# Substitutions in a nanobody designed against archaemetzincin

The starting design is a 125-residue nanobody (VHH) with no reliably predicted position on its target, archaemetzincin from Desulfurococcaceae.

Target sequence: MTRIILVPLTSYGVLEYLDALSEAIREAFEKSGVRVELTTWSEVVKPPIKCFSWERRQYLANCVADYLHSTIRLAGVDDDTVILGIGYLDGFEEDFNFIFGLALKNTRTAVVFTKRLKPEFYGQPPDFNLYFERLVKECVHELGHLAGLDHCITPGCVMNYSNDILGVDSKSRFFCEKCSLAIKHYMSSTK

Starting nanobody: QVQLVETGGGLVQPGGSLRLSCTASGFPSVYSHMNWVRQAPGKGLEWLSGIDGPSGNTYYADSVKGRFTISRDNAKNTLYLQMNSLQPDDTAVYFCAKNQGNKDAGENLGALDIWGQGTQVTVSS

Folding the sequences together gives this model.
Amino acid sequence: MTRIILVPLTSYGVLEYLDALSEAIREAFEKSGVRVELTTWSEVVKPPIKCFSWERRQYLANCVADYLHSTIRLAGVDDDTVILGIGYLDGFEEDFNFIFGLALKNTRTAVVFTKRLKPEFYGQPPDFNLYFERLVKECVHELGHLAGLDHCITPGCVMNYSNDILGVDSKSRFFCEKCSLAIKHYMSSTK
Amino acid sequence: QVQLVETGGGLVQPGGSLRLSCTASGFPSVYSHMNWVRQAPGKGLEWLSGIDGPSGNTYYADSVKGRFTISRDNAKNTLYLQMNSLQPDDTAVYFCAKNQGNKDAGENLGALDIWGQGTQVTVSS
Repeated sequence: MTRIILVPLTSYGVLEYLDALSEAIREAFEKSGVRVELTTWSEVVKPPIKCFSWERRQYLANCVADYLHSTIRLAGVDDDTVILGIGYLDGFEEDFNFIFGLALKNTRTAVVFTKRLKPEFYGQPPDFNLYFERLVKECVHELGHLAGLDHCITPGCVMNYSNDILGVDSKSRFFCEKCSLAIKHYMSSTK
Repeated sequence: QVQLVETGGGLVQPGGSLRLSCTASGFPSVYSHMNWVRQAPGKGLEWLSGIDGPSGNTYYADSVKGRFTISRDNAKNTLYLQMNSLQPDDTAVYFCAKNQGNKDAGENLGALDIWGQGTQVTVSS
């Protein structure tokens, strides 16, 4: 059974959702015929200031992911355990003005940046149901990458490449049939 | 159906000011990174300025920093470029353009997928 640790990178915008998010992620994988064990890291792992670009007012995603990986592994978490960081932060990466998340397969570590998932970011009223739905979609998407999936063109699949919030809102939190078969194959070898 | 239309170009004297407008239709520009690019006579395309739609963060090429200001009006789905202290070498066709999703344009203008037709700005005494 694949083990996943959810790690809050900030308290704001994350901590109150972690339990519900864990359950929704488990349910998304279970619908594809895959069981995962989710636990929550007990402390906030704040990204170091060296990852922050003052010019962009954003965090460099690979910097945050590398720090998270090192921090959690040094705390004694084995290499087989998947690490998913979730933070109310705005992320970017080389060749991208922003990203919602990044998955590093070699380190079994992913990060989700939630600042652009909030309706308020777009000048809309607070809507915690919409924010939560977006959180689930992005978390399941990045975990799908760590499970071995590439982007998918099947309409509505969570593995659709979403390069803006409209793309996120257009897909479901669930893997399509092809992606479900693929993760059953990939994850059966890591039980 | 997706369209960008620039307006506000024209003739201006050196040291003058001009405000360009770019109206988007077929998509809400507030979700996009939007840019101004120019092409001087006989020269290649030069990226000038960008605005990240959601955050409102603005970016400028060194050649225009301090003289040009990018802004927007979300209610009108319209992007602006305020150009001050114009000089003859600012003479060009000015385009607005949209990033393909979250791709960074900067020096990589191939990341821009929707372009307007351009508006001519001529700075001449």

Every structure, gain, loss and neutral result described here is computed rather than measured. Residues are numbered sequentially along each chain, not by an antibody convention. Each step makes one substitution in the best design so far and is judged against that design.

## Step 1: Glutamate in place of Tyr31

Glutamate at this CDR1 position ranks worse than tyrosine. An aromatic ring gives way to a negative charge, but neither version has a dependable placement, so the loss cannot be traced to a contact.

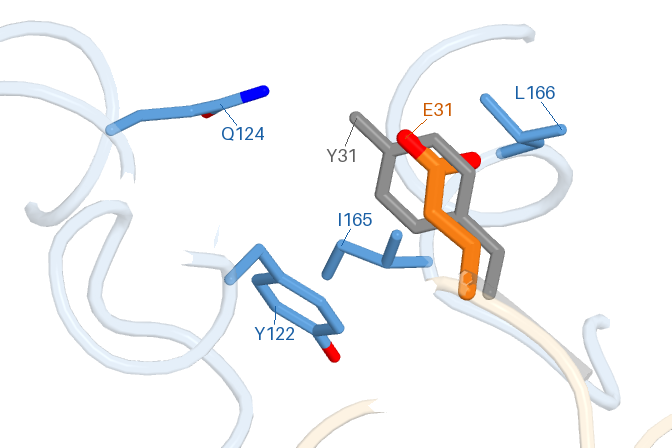
Glutamate (orange) in place of the binder's Tyr31 (gray), with target residues Tyr122, Gln124, Ile165 and Leu166 (blue). Here and below, any dashes link polar atoms that lie close in one sampled model; the discussion ignores those that don't recur across predictions.

## Step 2: Tryptophan in place of Pro28

Tryptophan, also in CDR1, comes out behind in the prediction. It lifts proline's restraint on the backbone and adds a large ring, yet the nanobody's position remains uncertain.

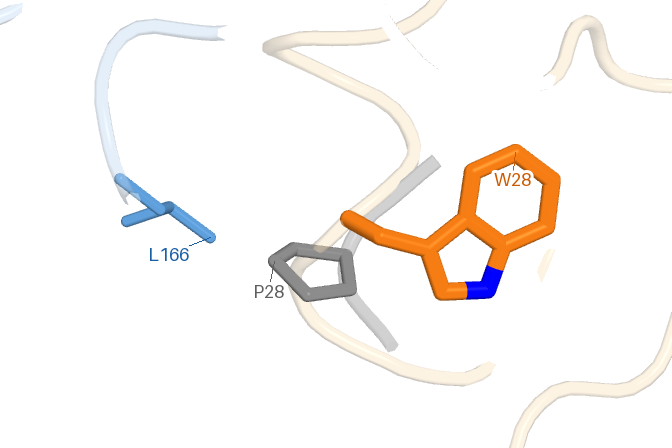
Tryptophan in place of Pro28, with target Leu166.

## Step 3: Aspartate in place of Asn102

In CDR3, aspartate is computed to be unfavorable. It keeps asparagine's shape while adding a charge, and there is no trustworthy interface from which to read the cause.

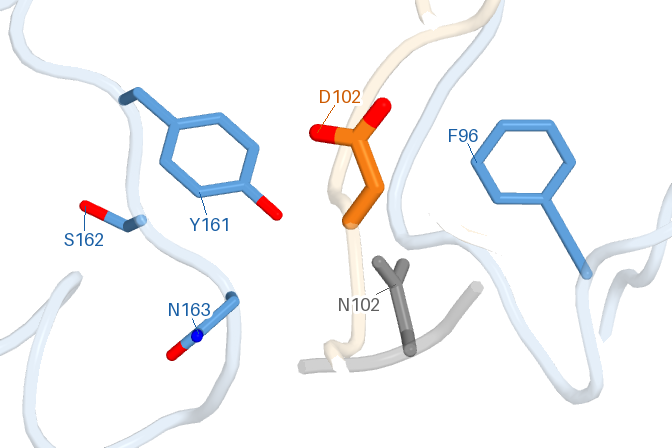
Aspartate in place of Asn102, with the previous binder overlaid on the new pose beside target Phe96, Tyr161, Ser162 and Asn163.

## Step 4: Tyrosine in place of Asn102

Tyrosine at the same position is predicted to be harmful. The bulky ring leaves the binding mode as unresolved as the small amide does.

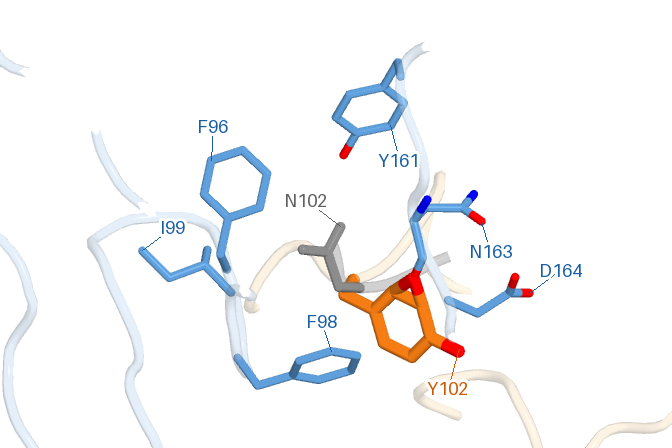
Tyrosine in place of Asn102, with target residues including Phe96, Phe98, Tyr161 and Asn163.

## Step 5: Threonine in place of His33

The design ranks worse with this smaller, branched residue in CDR1. Its placement is again too uncertain to interpret, and the starting design remains the best so far.

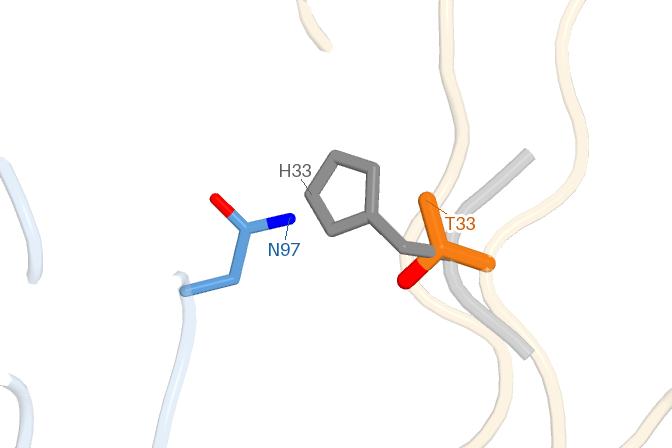
Threonine in place of His33, with target Asn97.

## Step 6: Alanine in place of Pro54

Alanine in CDR2 is predicted to stabilize the complex greatly and is carried forward. The nanobody now takes a well-defined position, with Ala54 resting against the target's helical residues Phe121 and Tyr122. A methyl group may fit these aromatic rings better than proline does, or the freer backbone may let the loop settle.

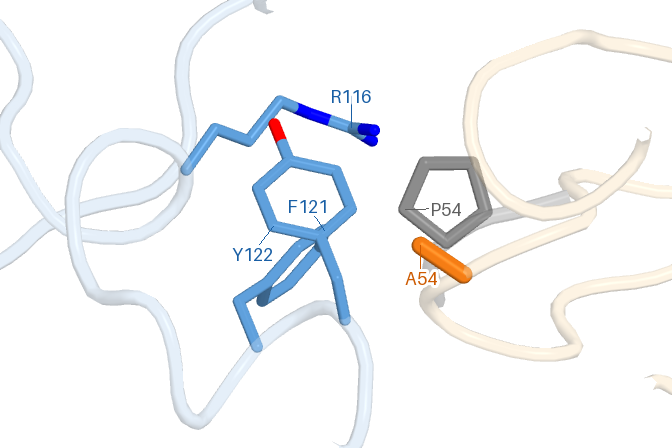
Alanine in place of Pro54, with target Arg116, Phe121 and Tyr122.

## Step 7: Aspartate in place of Asn102, alongside Ala54

In this new background, aspartate comes out far behind in the prediction. The binder's Asn102 lies against target Phe96, Phe98 and Asn163, pairs its backbone with those of Asn97 and Asn163, and hydrogen-bonds to Tyr161 and the Phe98 backbone. With aspartate, the defined placement disappears. This snug site plausibly disfavors a charged side chain that cannot donate a hydrogen bond.

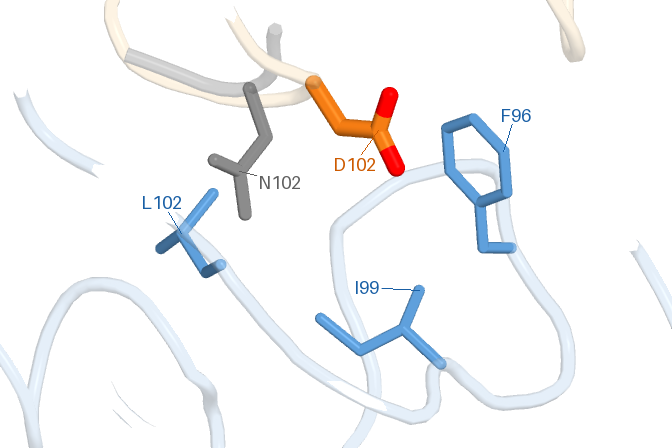
Aspartate in place of Asn102, with the previous binder overlaid on the new pose beside target Phe96, Ile99 and Leu102.

## Step 8: Proline in place of Asp104

Proline in CDR3 is predicted to destabilize the complex. The binder's Asp104 forms a salt bridge with target Arg56, shares a backbone hydrogen bond with Asp95, and lies along Asp95, Phe96 and Asn97. Proline keeps only the packing against Asp95, as might be expected of a residue with neither a charge nor a backbone NH.

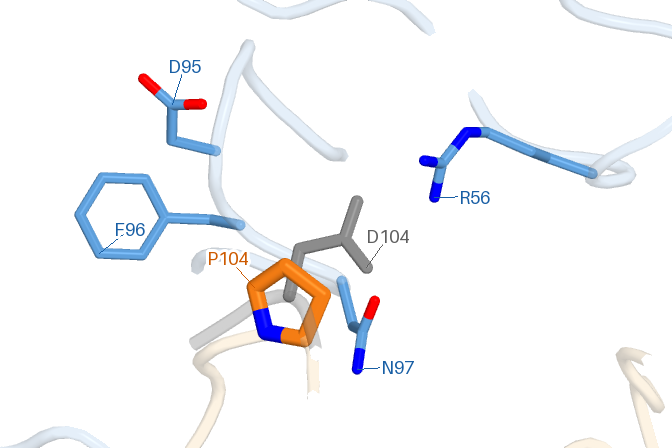
Proline in place of Asp104, with target Arg56, Asp95, Phe96 and Asn97.

## Step 9: Glutamine in place of Asn102

Glutamine ranks worse than asparagine. It preserves the hydrogen bonds and still meets target Phe98 and Asn163, but loses the contact with Phe96. The amide chemistry seems to suit the site, while the extra methylene probably compromises the fit.

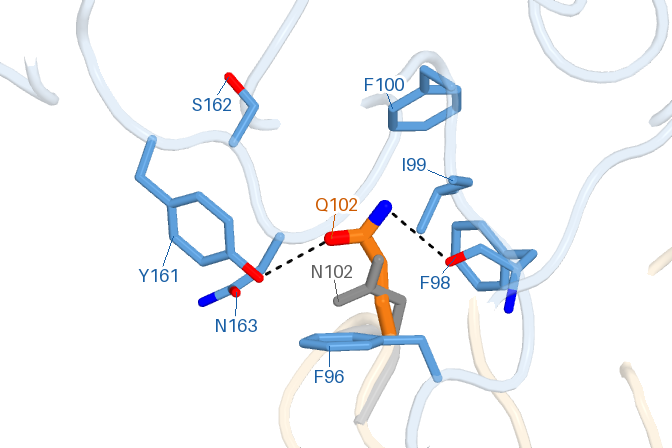
Glutamine in place of Asn102, with target residues including Phe96, Phe98, Tyr161 and Asn163.

## Step 10: Asparagine in place of Ser55

This CDR2 substitution is predicted to be harmless but brings no gain, so serine stays. Both small polar residues touch target Phe121. Elsewhere, the binder's His33 loses its hydrogen bond to target Asn97 without an evident net cost.

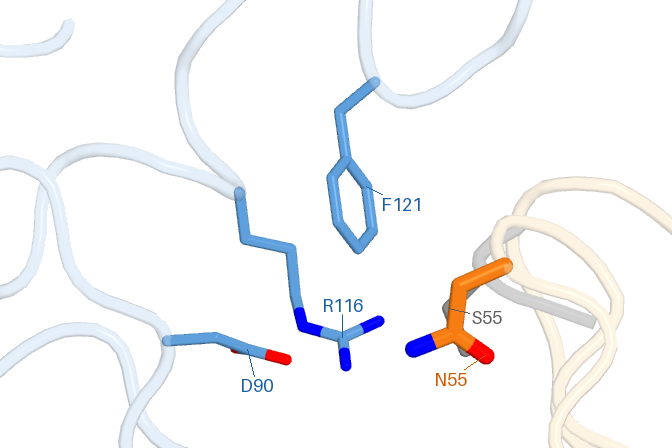
Asparagine in place of Ser55, with target Asp90, Arg116 and Phe121.

## Step 11: Glutamine in place of Lys103

Glutamine here in CDR3 is computed to be unfavorable. Like lysine, it only grazes target Asp95, Phe96 and Asn97, so local contacts do not explain the result. The nanobody does shift, however, bringing its Asp52 near target Asp90, and repulsion between the two may contribute.

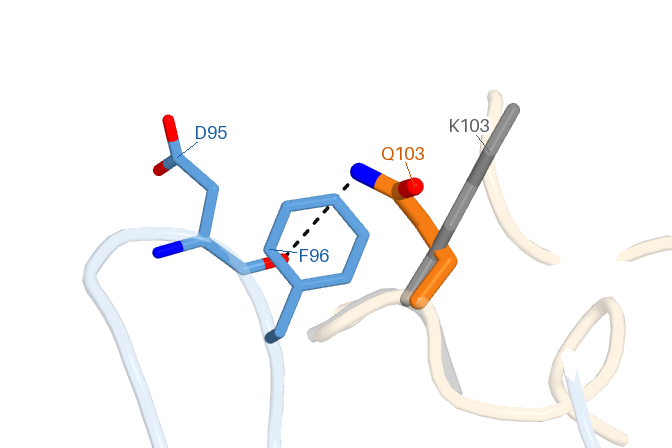
Glutamine in place of Lys103, with target Asp95 and Phe96.

## Step 12: Aspartate in place of Asn57

Aspartate in CDR2 comes out about level in the prediction and is not kept. A hydrogen bond to the backbone of target Arg56 gives way to a salt bridge with target Arg57, and the binder's Lys103 gains packing against target Phe96. The cost of stripping water from the charges may offset their attraction.

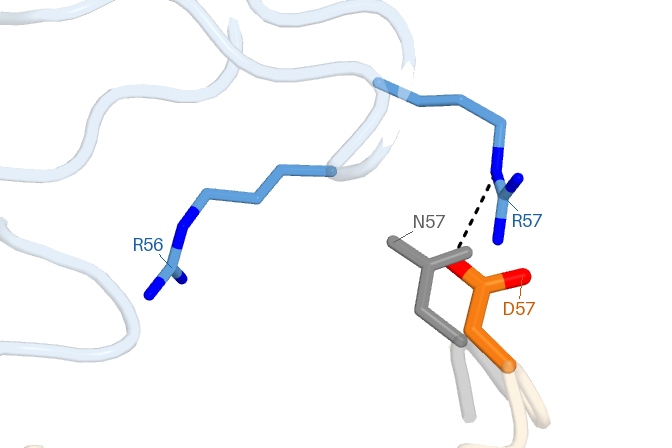
Aspartate in place of Asn57, with target Arg56 and Arg57.

## Step 13: Serine in place of Lys103

With serine, the design ranks far worse. It no longer has a reliable position on the target, a loss that lysine's faint contacts do not account for. Since glutamine also falls behind, lysine's charge or length may support the loop indirectly.

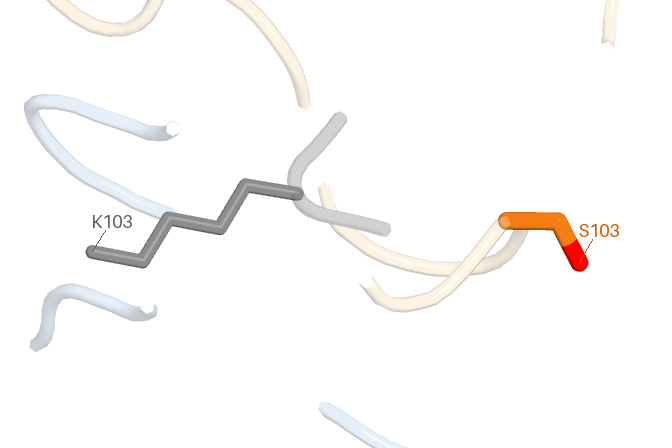
Serine in place of Lys103, with the previous binder overlaid on the new pose.

## Step 14: Isoleucine in place of Asn57

Isoleucine is predicted to be helpful and joins Ala54 in the best design so far. It gives up the hydrogen bond to the backbone of target Arg56 and leans on target Arg57. Arginine offers a hydrocarbon stem as well as a charge, and the comparison with aspartate suggests that nonpolar packing is worth more here than ion pairing.

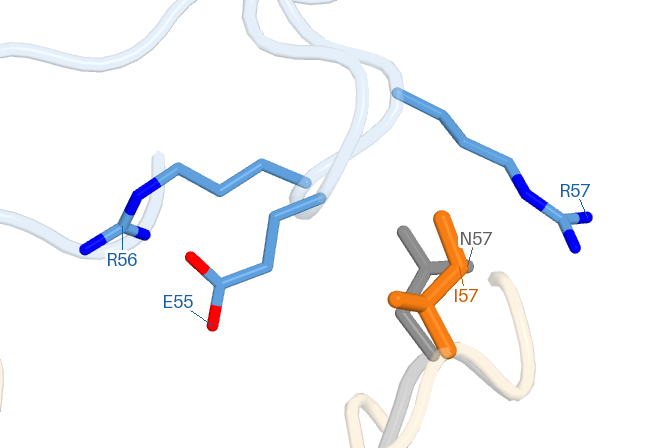
Isoleucine in place of Asn57, with target Glu55, Arg56 and Arg57.

## Step 15: Arginine in place of Gly106

Arginine in CDR3 comes out far ahead in the prediction and is retained. Glycine has no consistent contact with the target, whereas the long, positive side chain forms a salt bridge with target Glu55. This gain apparently outweighs both the nearby like charge of target Arg56 and the loss of the hydrogen bond between binder His33 and target Asn97.

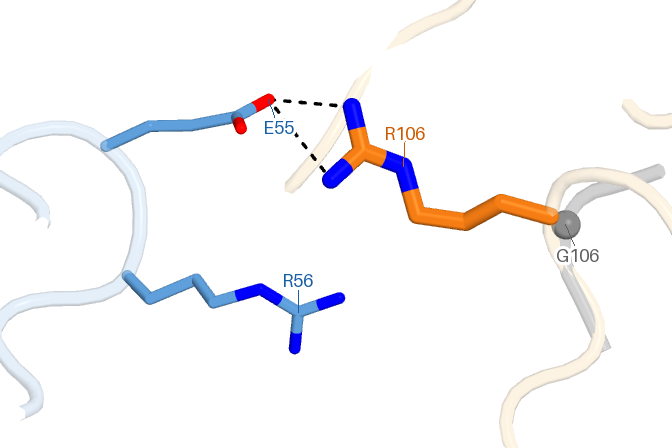
Arginine in place of Gly106, with target Glu55 and Arg56.

## Step 16: Glutamate in place of Asn99

Glutamate in CDR3 is predicted to destabilize the complex severely. It hydrogen-bonds to target Asn97, which asparagine merely brushes. The binder's His33 also regains its bond to that residue, and its Lys103 settles against target Phe96. However, binder Ser55 parts from target Phe121, and binder Tyr59 from target Glu55 and Arg56. The local gains seem to come at the expense of the wider fit.

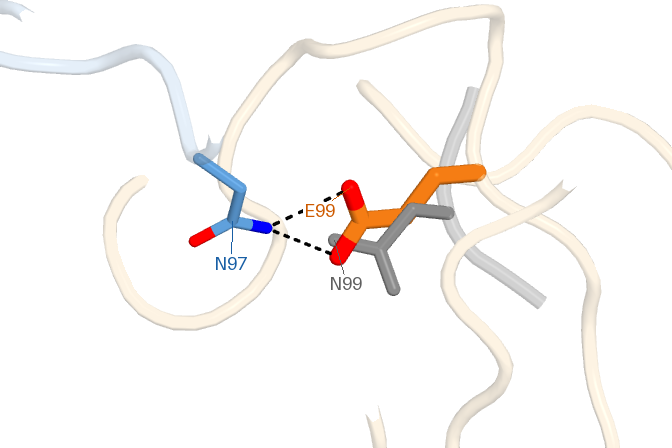
Glutamate in place of Asn99, with target Asn97.

## Step 17: Glutamine in place of Asp52

This CDR2 substitution is computed to be highly unfavorable. The binder's Asp52 forms a salt bridge with target Arg116, and with the longer, neutral glutamine the nanobody's placement becomes uncertain. The ion pair probably serves as an anchor.

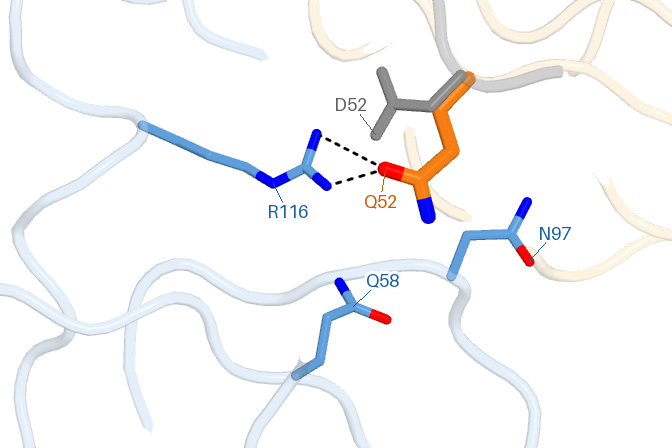
Glutamine in place of Asp52, with target Gln58, Asn97 and Arg116.

## Step 18: Isoleucine in place of Asn102

Isoleucine ranks far worse. It maintains the packing against target Phe96, Phe98 and Asn163 and the backbone pairing with Asn97, but loses the hydrogen bonds to Phe98, Tyr161 and Asn163. Filling this site appears insufficient unless its polar groups are also satisfied.

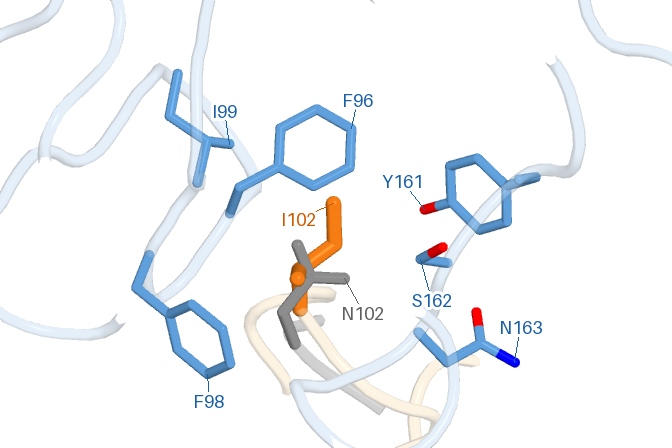
Isoleucine in place of Asn102, with target residues including Phe96, Phe98, Tyr161 and Asn163.

## The final design and the target's preferences

The best design overall carries alanine in place of Pro54, isoleucine in place of Asn57 and arginine in place of Gly106. It ranks far better than the start, and its interface is predicted with confidence.

Final nanobody: QVQLVETGGGLVQPGGSLRLSCTASGFPSVYSHMNWVRQAPGKGLEWLSGIDGASGITYYADSVKGRFTISRDNAKNTLYLQMNSLQPDDTAVYFCAKNQGNKDARENLGALDIWGQGTQVTVSS

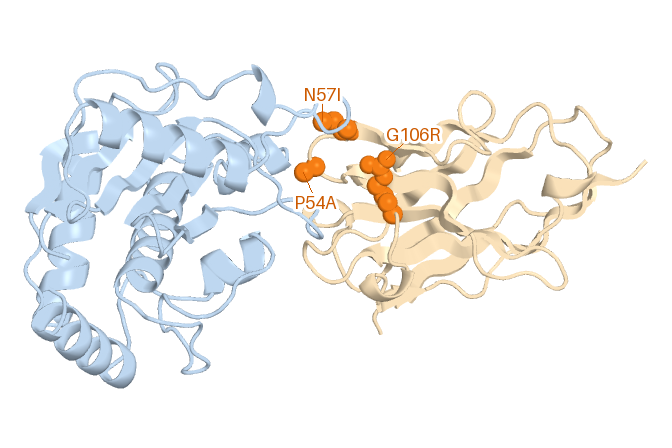
The whole final complex, with the target in pale blue, the binder in pale orange and the side chains that differ from the start as orange spheres.

In CDR3, the predictions favor a close polar match to the target's loops. Binder position 102 calls for a short, neutral amide, with asparagine ahead of aspartate, tyrosine, glutamine and isoleucine. An acidic residue at 104 and a long basic one at 106 complement target Arg56 and Glu55, respectively. The binder's Lys103, which makes a backbone hydrogen bond to target Asn97 in the final model, is preferred despite its sparse contacts.

In CDR2, they favor aspartate at 52 opposite target Arg116, a small alanine at 54 against target Phe121 and Tyr122, and a nonpolar side chain at 57 against target Arg57. Binder position 55 accepts serine or asparagine, while nearby Tyr59 covers target Glu55 and Arg56.

CDR1 supplies further packing. Its Val30 meets target Tyr122, and its Tyr31 rests on target Tyr122, Ile165 and Leu166 while hydrogen-bonding to Gln124. Its His33 lies against target Asn97 and Phe98. Both binder rings appear worth keeping, although their replacements are tested only in the poorly placed starting design.

The predictions argue against proline at binder positions 54 and 104, against removing the charge at 52 or 103, and against adding a negative charge at 99 or 102. They favor a new contact only where the rest of the fit is largely preserved.